# Editing a minibinder against a ChlI/MoxR AAA lid domain

The target is a ChlI/MoxR AAA lid domain-containing protein, with this sequence: MFKMSVGYPDRADEVEILNRRIARKKDAVDVEVITDPARVVAMQQAIEDVYVDPAVRLYMVEVVSRTREDPRVLVGSSPRGSQALLKTGRAAAAMRGRDFVTPDDVKSIAELALAHRLILKPEHQIKGLEPGEVIQDVLRQVPVPTV

The minibinder starts from this sequence: SNNYFGGLGMIIDLKVLMKVLEKKHFPDKDIKKRIFSTMKKMKVVIKKIEDNNGDDPVGKEKLTLLFVELILLLDDQ

In silico complex, binder last:
């Protein structure tokens, strides 16, 4: 199937970007561990070891993709937003004592990770709509995976 | 005082992290200021949690979100 889009990859390609980031981090971590102070490396290693189920990866991508489709949004989050959800979701899970990400972790950090990545249409911005409200609406709309 | 925070399998010494990041080059000075401001807020929250013998669910959630903000600021470099 040929997909050409000005702007964003499709959901499957965006999930593949996350898969490559997860895989690349494992290899890169082995090299980078020696060059940084042990405590900064230990922090990075703990976050990178947090498991993310494929269904939750898709959930992250779906949330970001819906910001691009919302009629109130002029410019939605790029694929960097999905990578931000991945990193911050892992960080939140680790802080909560888990070695895996839940959809609730993603919900809890989505506004922090994505709000500044949205540009709202002027007519909504003038009326006082905030990007965080759009993100909360998206979170209510996207089906939560059972994992 | 203790500057440690974290969850299962992860313990972060905030004092050490601040020393490491102070030496790091940040092209955007405003981001550097925000990183250190965030870490100072984390230090205050950690002390509050410790003063309550670790029984501070609101403080722990705030600390989690501050750490997430820190990760985002570091990622923007």
């Amino acid at each position: 199937m040929f997909k050409m889009s000005v702007g964003y990859p499709d959901r499957a390609d965006e999930v593949e970007i996350l898969n490559r980031r997860i895989a690349r981090k494992k290899d890169a971590v082995d090299v980078e561990v020696i060059t940084d102070p042990a405590r900064v490396v230990a922090m990075q290693q703990a976050i990178e070891d947090v498991y993310v189920d494929p269904a939750v990866r898709l959930y992250m991508v779906e949330v970001v993709s819906r910001t691009r489709e919302d009629p109130r949004v002029l410019v939605g989050s790029s694929p960097r937003g999905s990578q931000a959800l991945l990193k911050t979701g892992r960080a939140a899970a680790a802080m909560r004592g888990r070695d895996f990400v839940t959809p609730d972790d993603v919900k809890s950090i989505a506004e922090l990770a994505l709000a500044h990545r949205l540009i709202l249409k002027p007519e909504h911005q003038i009326k006082g709509l905030e990007p965080g409200e759009v993100i909360q609406d998206v979170l209510r709309q996207v089906p939560v995976p059972t994992v | 005082s203790n500057n440690y925070f974290g969850g299962l399998g992860m313990i972060i010494d905030l004092k050490v992290l601040m020393k490491v990041l102070e030496k790091k080059h940040f092209p955007d000075k405003d981001i550097k200021k925000r990183i250190f401001s965030t870490m100072k807020k984390m230090k205050v929250v950690i002390k509050k949690i410790e003063d309550n013998n670790g029984d501070d669910p609101v403080g722990k959630e705030k600390l989690t979100l501050l750490f997430v903000e820190l990760i985002l600021l570091l990622d923007d470099q």

Every structure and outcome below is computed by a structure prediction model, and none has been tested at the bench.

## 1. Phe67 to Arg, Ile71 to Trp and Leu72 to Gly

All three substitutions fall on helix 3 of the binder. In the starting design, Phe67 rests against the target's Met43, Ile47, Ala91 and Met95. Ile71 touches Ile47 and Lys87, and Leu72 meets Thr88, Leu112 and Ala113.

The variant is predicted to bind much worse, so the starting design remains the running best. The model no longer places the binder with any confidence, which leaves no new contacts to read. A likely reason is that the trio puts a charge and a bare glycine where two oily side chains had met a mostly oily surface, though the three effects can't be separated.

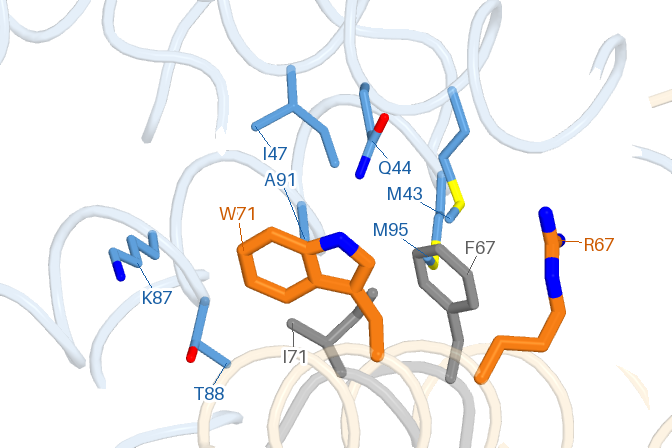
Phe67 to Arg and Ile71 to Trp near the target's Met43, Ile47, Lys87 and Met95, with old side chains in gray, new ones in orange and target residues in blue. These views use one predicted model apiece and draw its polar contacts as dashes; the text counts only contacts that most of the models share.

## 2. Leu65 to Pro

Leu65 is also on helix 3, where it makes only light contact with the target's Ser108, Ile109 and Leu112. The substitution replaces it with proline.

Predicted binding is weaker, and the starting design stands. Pro65 keeps just a faint touch on Leu112, and the whole binder shifts: Phe5 trades Met95 for Ala46, and Val20 loses Pro37. Proline fits poorly inside a helix, so the harm probably comes through the helix more than through the few contacts Leu65 made.

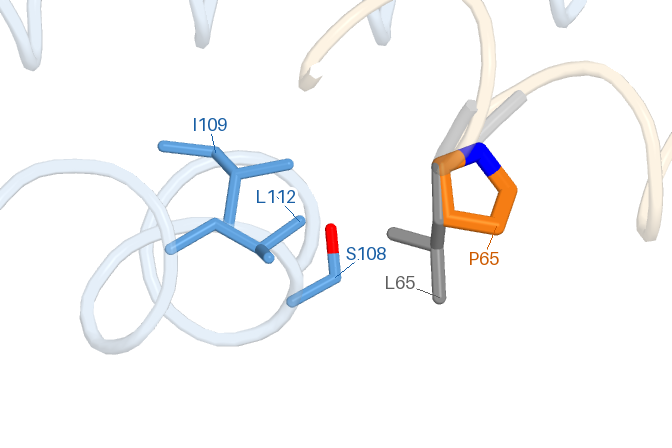
Leu65 to Pro beside the target's Ser108, Ile109 and Leu112.

## 3. Val68 to Leu

Val68 sits in the middle of the helix 3 contact, touching the target's Thr88, Ala92, Ile109 and Leu112. Leucine is just as oily and one carbon larger.

This small change is predicted to weaken binding greatly, and it is not kept. The model finds no placement it trusts. The extra length, or the different branching, may not suit the space here, but without a reliable pose the contacts can't confirm that.

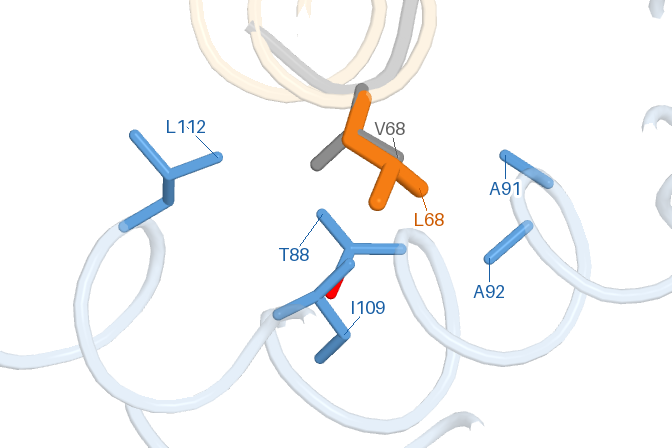
Val68 to Leu, laid onto the earlier design's pose, near the target's Thr88, Ala92, Ile109 and Leu112.

## 4. Leu17 to Ala

Leu17, on helix 1, only grazes the target's Val40. Alanine cuts the side chain down to a single methyl group.

The variant is predicted to bind better and becomes the running best, so Ala17 is carried forward. Ala17 now sits against Val40 and Val41, and the binder settles into a shifted pose. Tyr4 reaches Met95, Met10 reaches Ala42, and the backbone of Gly7 hydrogen-bonds with the backbone of Ala94. In exchange, Phe5 leaves Met95, Ile12 leaves Met43 and Val20 leaves Pro37. The smaller side chain may let helix 1 sit differently against the target.

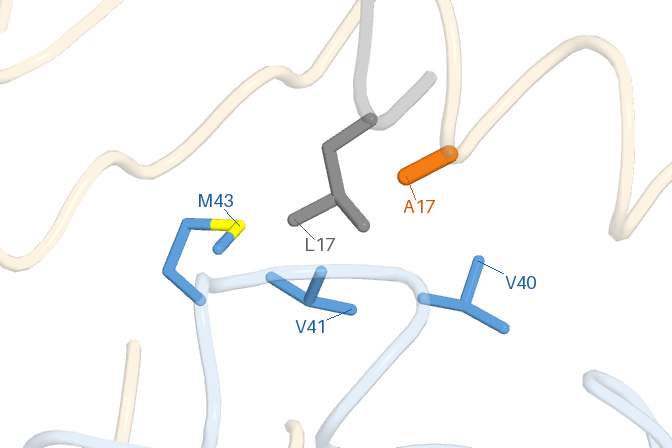
Leu17 to Ala near the target's Val40, Val41 and Met43.

## 5. Tyr4 to Phe

Tyr4 lies in the binder's opening loop, with its ring against the target's Met95. Phenylalanine keeps the ring and drops only the hydroxyl.

The variant is predicted to bind worse, so Tyr4 stays. Phe4 has no lasting contact with the target, and the Gly7 backbone bond to Ala94 is gone, although Ile12 regains Met43 and Val68 gains Ala92. The hydroxyl seems to matter, but the contacts don't show how.

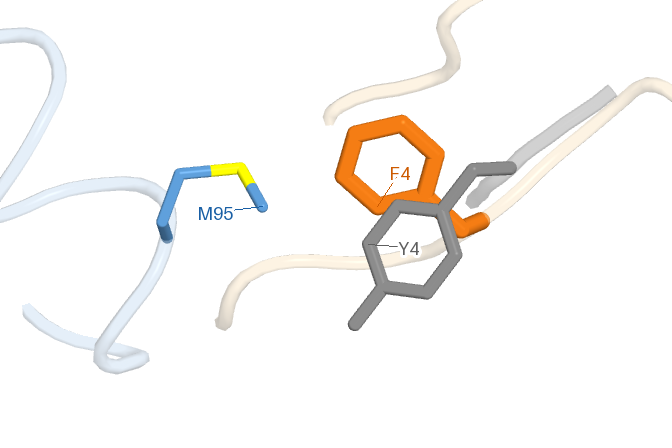
Tyr4 to Phe near the target's Met95.

## 6. Leu8 to Val, Val68 to Tyr and Leu72 to Phe

Leu8, in the loop, touches the target's Ala94, Arg98 and Asp99. On helix 3, Val68 now meets Thr88 and Ile109, while Leu72 meets Thr88, Leu112 and Ala113. One side chain shrinks and two become large aromatic rings.

Predicted binding is much weaker, and the running best is unchanged. The model offers no reliable pose. Two added rings may be too bulky for this part of the surface, but the three changes came together and none can be blamed alone.

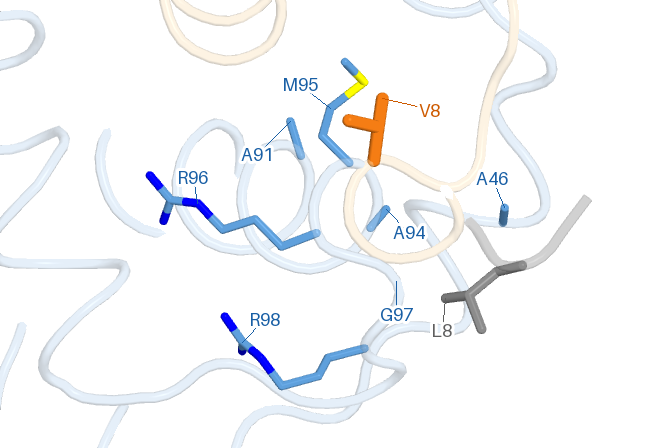
Leu8 to Val, laid onto the earlier design's pose, near the target's Ala94, Met95, Gly97 and Arg98.

## 7. Ile11 to Met, Leu70 to Phe and Ile71 to Leu

Ile11, on helix 1, shares a backbone-to-backbone hydrogen bond with the target's Met43. On helix 3, Leu70 touches Val41 and Ile71 touches Lys87. All three replacements are oily too.

The variant is predicted to bind about as well as the running best, and it is not carried forward. Met11 now rests its side chain on Met43, Phe70 holds on to Val41, and Leu71 moves to Ala38. Elsewhere, gains by Ile12 and Val16 sit beside the loss of the Gly7 bond and Leu8's contact with Ala94. Swapping oily for oily probably keeps the overall character of the contact.

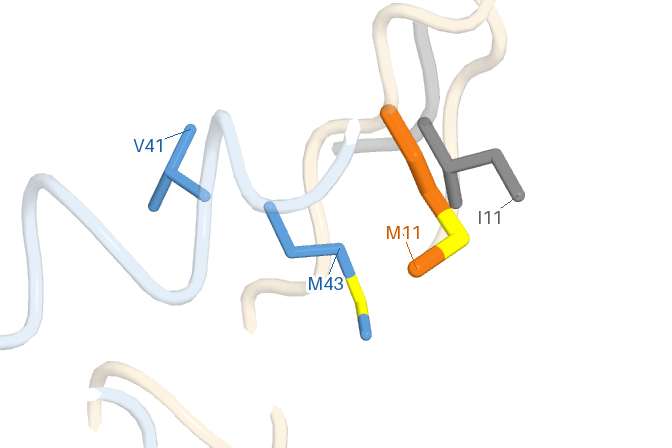
Ile11 to Met near the target's Val41 and Met43.

## 8. Leu8 to Asp

Leu8 returns, this time alone. It still touches the target's Ala94, Arg98 and Asp99, and the substitution gives it a short, negatively charged side chain.

The variant is predicted to bind more weakly, and Leu8 is kept. Asp8 makes only slight contact with Gly97, and in the shifted pose Gly7 loses its bond to Ala94 while Met10 loses Ala42 and Ile47. A likely cause is that aspartate cannot replace leucine's oily contact.

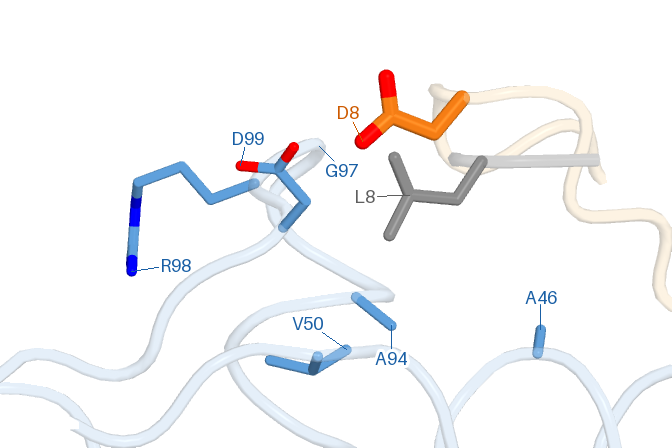
Leu8 to Asp near the target's Ala94, Gly97, Arg98 and Asp99.

## 9. Leu70 to Val

Leu70 on helix 3 touches the target's Val41. Valine is oily as well, but shorter.

Predicted binding is weaker, so Leu70 remains. Val70 has no steady partner on the target, and the pose moves: Val68 gains Ala92, while the Gly7 bond, Leu8's contact with Ala94 and Met10's with Ala42 all disappear. Valine is probably too short to reach Val41, a contact that the larger phenylalanine kept in variant 7.

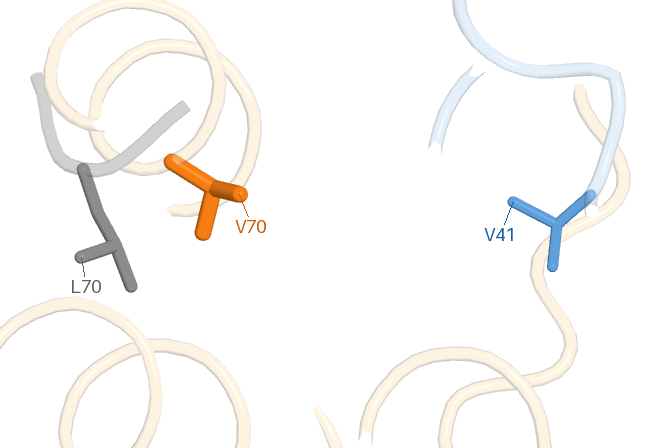
Leu70 to Val near the target's Val41.

## 10. Leu72 to Ile

Leu72, near the end of helix 3, sits against the target's Thr88, Leu112 and Ala113. Isoleucine has the same size and a different branching point.

The prediction barely changes, and Leu72 stays in the running best. Ile72 touches the same three residues, and nearby Asp76 picks up a hydrogen bond with His116. Equal bulk and oiliness plausibly explain the tie, while the extra bond brings no visible benefit.

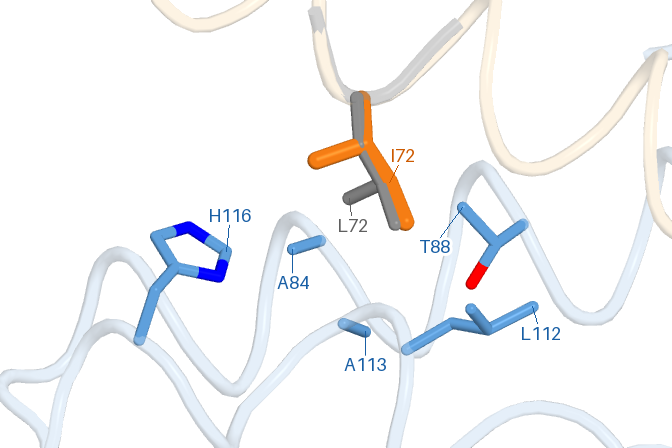
Leu72 to Ile near the target's Thr88, Leu112, Ala113 and His116.

## 11. Leu74 to Tyr

Leu74, also on helix 3, touches the target's Pro37. Tyrosine is larger, aromatic and partly polar.

The variant is predicted to bind worse and is dropped. Tyr74 finds no lasting contact, and the losses spread to the loop, where Tyr4 leaves Met95, Leu8 leaves Arg98 and Gly7 gives up its bond to Ala94. The bulkier ring may not fit where leucine did.

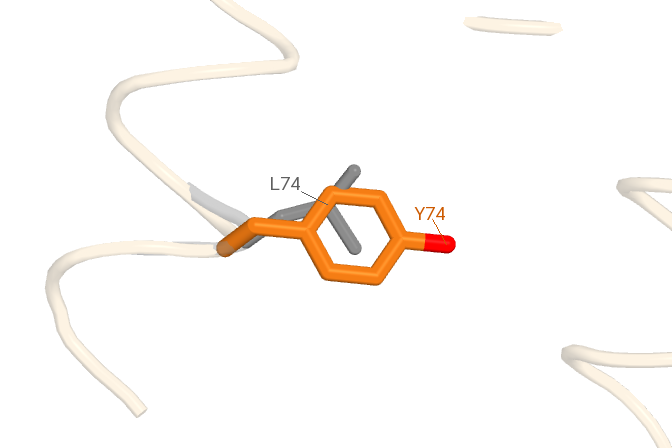
Leu74 to Tyr, with the old binder laid onto the new pose and no target residue close enough to draw.

## 12. Gly7 to Asn, Glu61 to Gln and Thr64 to Ser

Gly7, in the loop, bonds through its backbone to the backbone of the target's Ala94. On helix 3, Glu61 forms a salt bridge with Arg96, and Thr64 touches Ala92 and Met95. The replacements add a side chain, remove a charge and remove a methyl group.

Together they are predicted to weaken binding greatly, and none is kept. No trustworthy pose comes back. Glutamine cannot form a salt bridge with Arg96, which may contribute, but the trial doesn't isolate it.

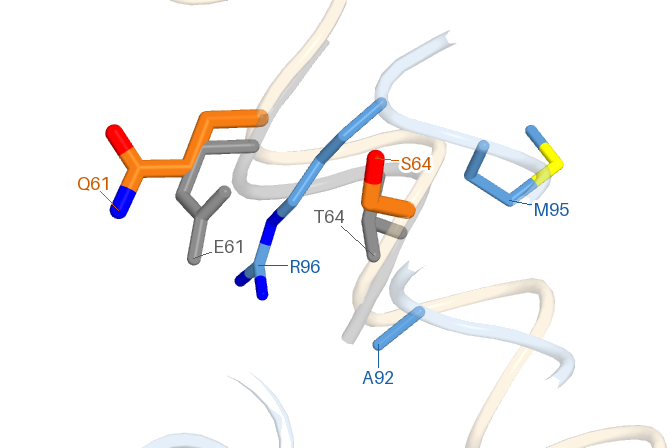
Glu61 to Gln and Thr64 to Ser near the target's Ala92, Met95 and Arg96.

## 13. Gly9 to Tyr

Gly9 sits in the loop just before helix 1 and has no steady contact with the target. Tyrosine puts a large ring there.

The variant is predicted to bind much worse, and Gly9 is retained. Tyr9 touches nothing lasting either. Phe67, Val68 and Ile71 gain contacts with Met43, Ala92 and Ile47, yet Tyr4 loses Met95 and Leu8 loses both Arg98 and Asp99. The bulk probably disturbs the loop itself, since glycine allows backbone shapes that other residues resist.

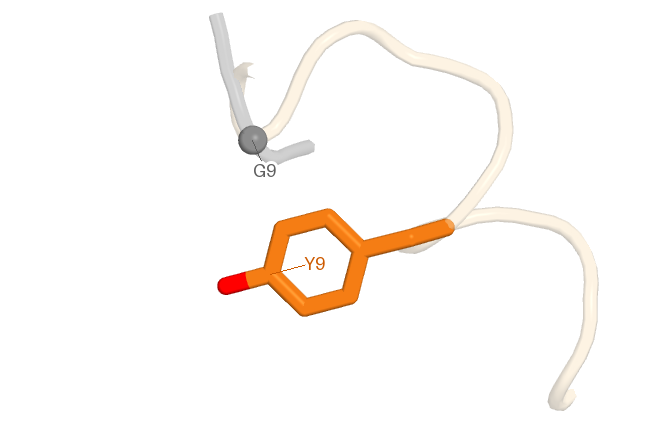
Gly9 to Tyr, with the old binder laid onto the new pose and no target residue close enough to draw.

## 14. Met10 to Gly

Met10, at the start of helix 1, touches the target's Ala42, Ile47, Ala94 and Met95. Glycine removes the side chain entirely.

Predicted binding is weaker, and Met10 stays for now. Gly10 comes only lightly near Ala46. Phe67 and Leu70 turn from Val41 to Met43, Val68 gains Ala92, and the Gly7 bond is lost. With no side chain, glycine can't replace the contacts methionine made.

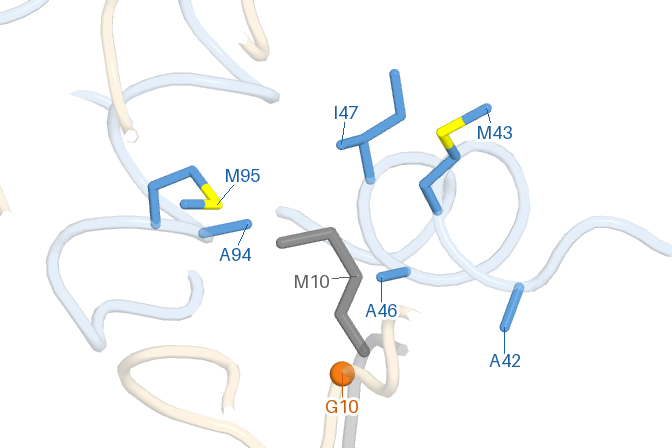
Met10 to Gly near the target's Ala42, Ala46, Ile47, Ala94 and Met95.

## 15. Val68 to Ile

Val68 is touching the target's Thr88 and Ile109. Isoleucine adds one carbon but keeps valine's branching next to the backbone.

The variant is predicted to bind about equally well, so Val68 is kept. Ile68 reaches Ala91 and Ala92 as well as Thr88 and Ile109, while Leu65 lets go of Leu112. As isoleucine and leucine are the same size, the branching, more than the bulk, may be what separates this result from variant 3.

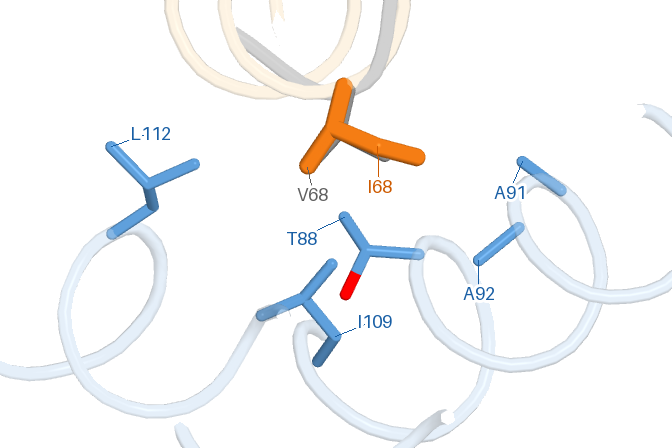
Val68 to Ile near the target's Thr88, Ala91, Ala92 and Ile109.

## 16. Met10 to Thr, Ile12 to Met and Ala17 to Leu

All three substitutions are on helix 1. Met10 touches the target's Ala42, Ile47, Ala94 and Met95; Ile12 touches Met95; Ala17 touches Val40 and Val41. The last change restores the original leucine.

The variant is predicted to bind more tightly and becomes the running best, with all three changes carried forward. Thr10 keeps only Met95, Met12 has no steady contact, and Leu17 meets Val40 and Met43. The pose shifts so that Phe5 reaches Met43, Ala94 and Met95, while the Gly7 bond and two Leu8 contacts go. Phe5's new oily contacts may help, but no single substitution can take the credit.

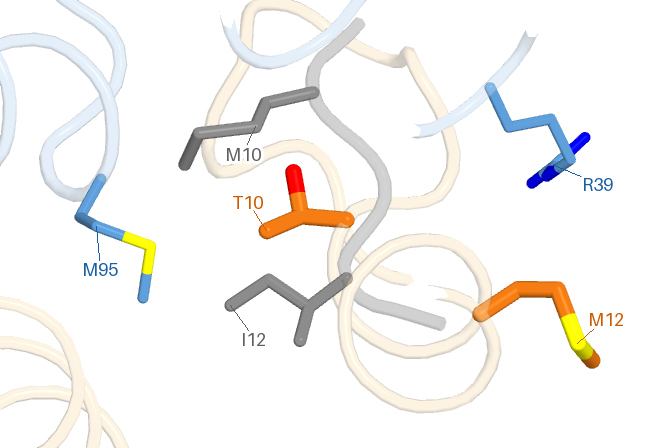
Met10 to Thr and Ile12 to Met, with the old binder laid onto the new pose, near the target's Arg39 and Met95.

## 17. Val16 to Ile

Val16 on helix 1 touches the target's Asp36 and Arg39. Isoleucine is one carbon larger.

Predicted binding is essentially level, and Val16 stays. Ile16 touches the same two residues, while Val68 loses Ala92. The added carbon reaches no new partner, which fits the lack of change.

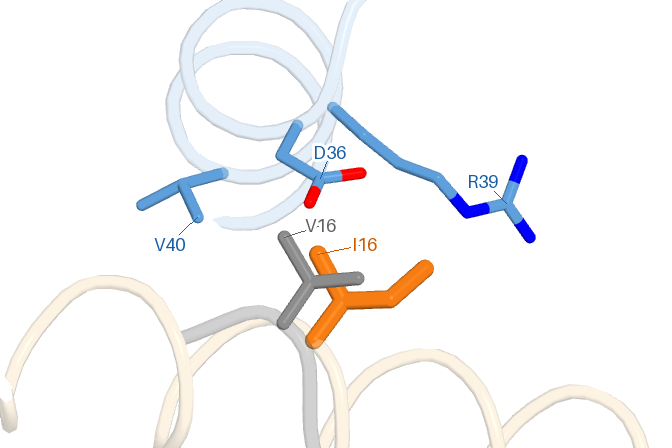
Val16 to Ile near the target's Asp36, Arg39 and Val40.

## The final design

The overall best is the variant from trial 16: SNNYFGGLGTIMDLKVLMKVLEKKHFPDKDIKKRIFSTMKKMKVVIKKIEDNNGDDPVGKEKLTLLFVELILLLDDQ

With leucine back at position 17, it differs from the start only by Met10 to Thr and Ile12 to Met. Its predicted binding is far stronger than the starting design's.

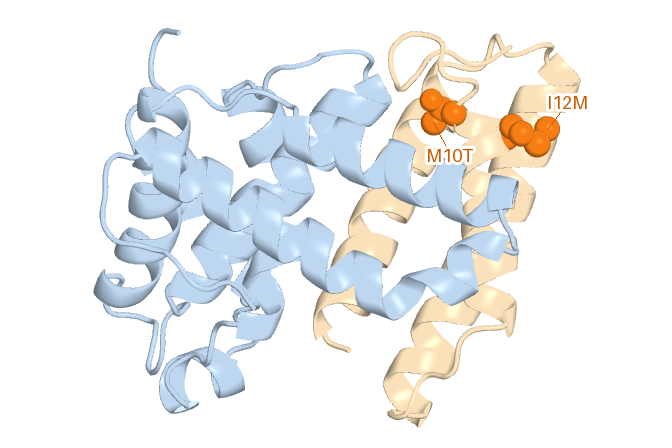
The whole final complex, with the target in pale blue, the binder in pale orange and the side chains that differ from the start as orange spheres.

## What this target wants from a binder

The predictions favor an oily helix 3 against the target's Met43, Ala91, Ala92, Met95, Ile109 and Leu112. Phe67, Val68 and Leu72 carry much of that contact. Position 68 accepts valine or isoleucine but not leucine, and position 72 accepts leucine or isoleucine. Position 70 favors leucine over valine. Arginine at 67, and aromatic rings at 68 and 72, appear only in failed combinations, so they are best treated with caution.

On helix 1, threonine at 10 with methionine at 12 is the favored pair, though their separate effects are unknown; glycine at 10 does worse than methionine. Position 16 takes valine or isoleucine. Position 17 works with alanine or leucine, depending on its surroundings.

In the loop, the predictions favor Tyr4, Leu8 and a flexible Gly9, and Phe5 makes oily contacts in the final model. Around the edge, acidic Asp13, Glu61 and Asp75 pair with the target's basic Arg39, Arg96 and Lys87. Those pairings suit the charges, but no trial tests one alone.

The clearest things to avoid are proline at 65, tyrosine at 9 or 74, and aspartate at 8. Gly9 adds a broader lesson: a residue that touches nothing on the target can still matter to the predicted fit.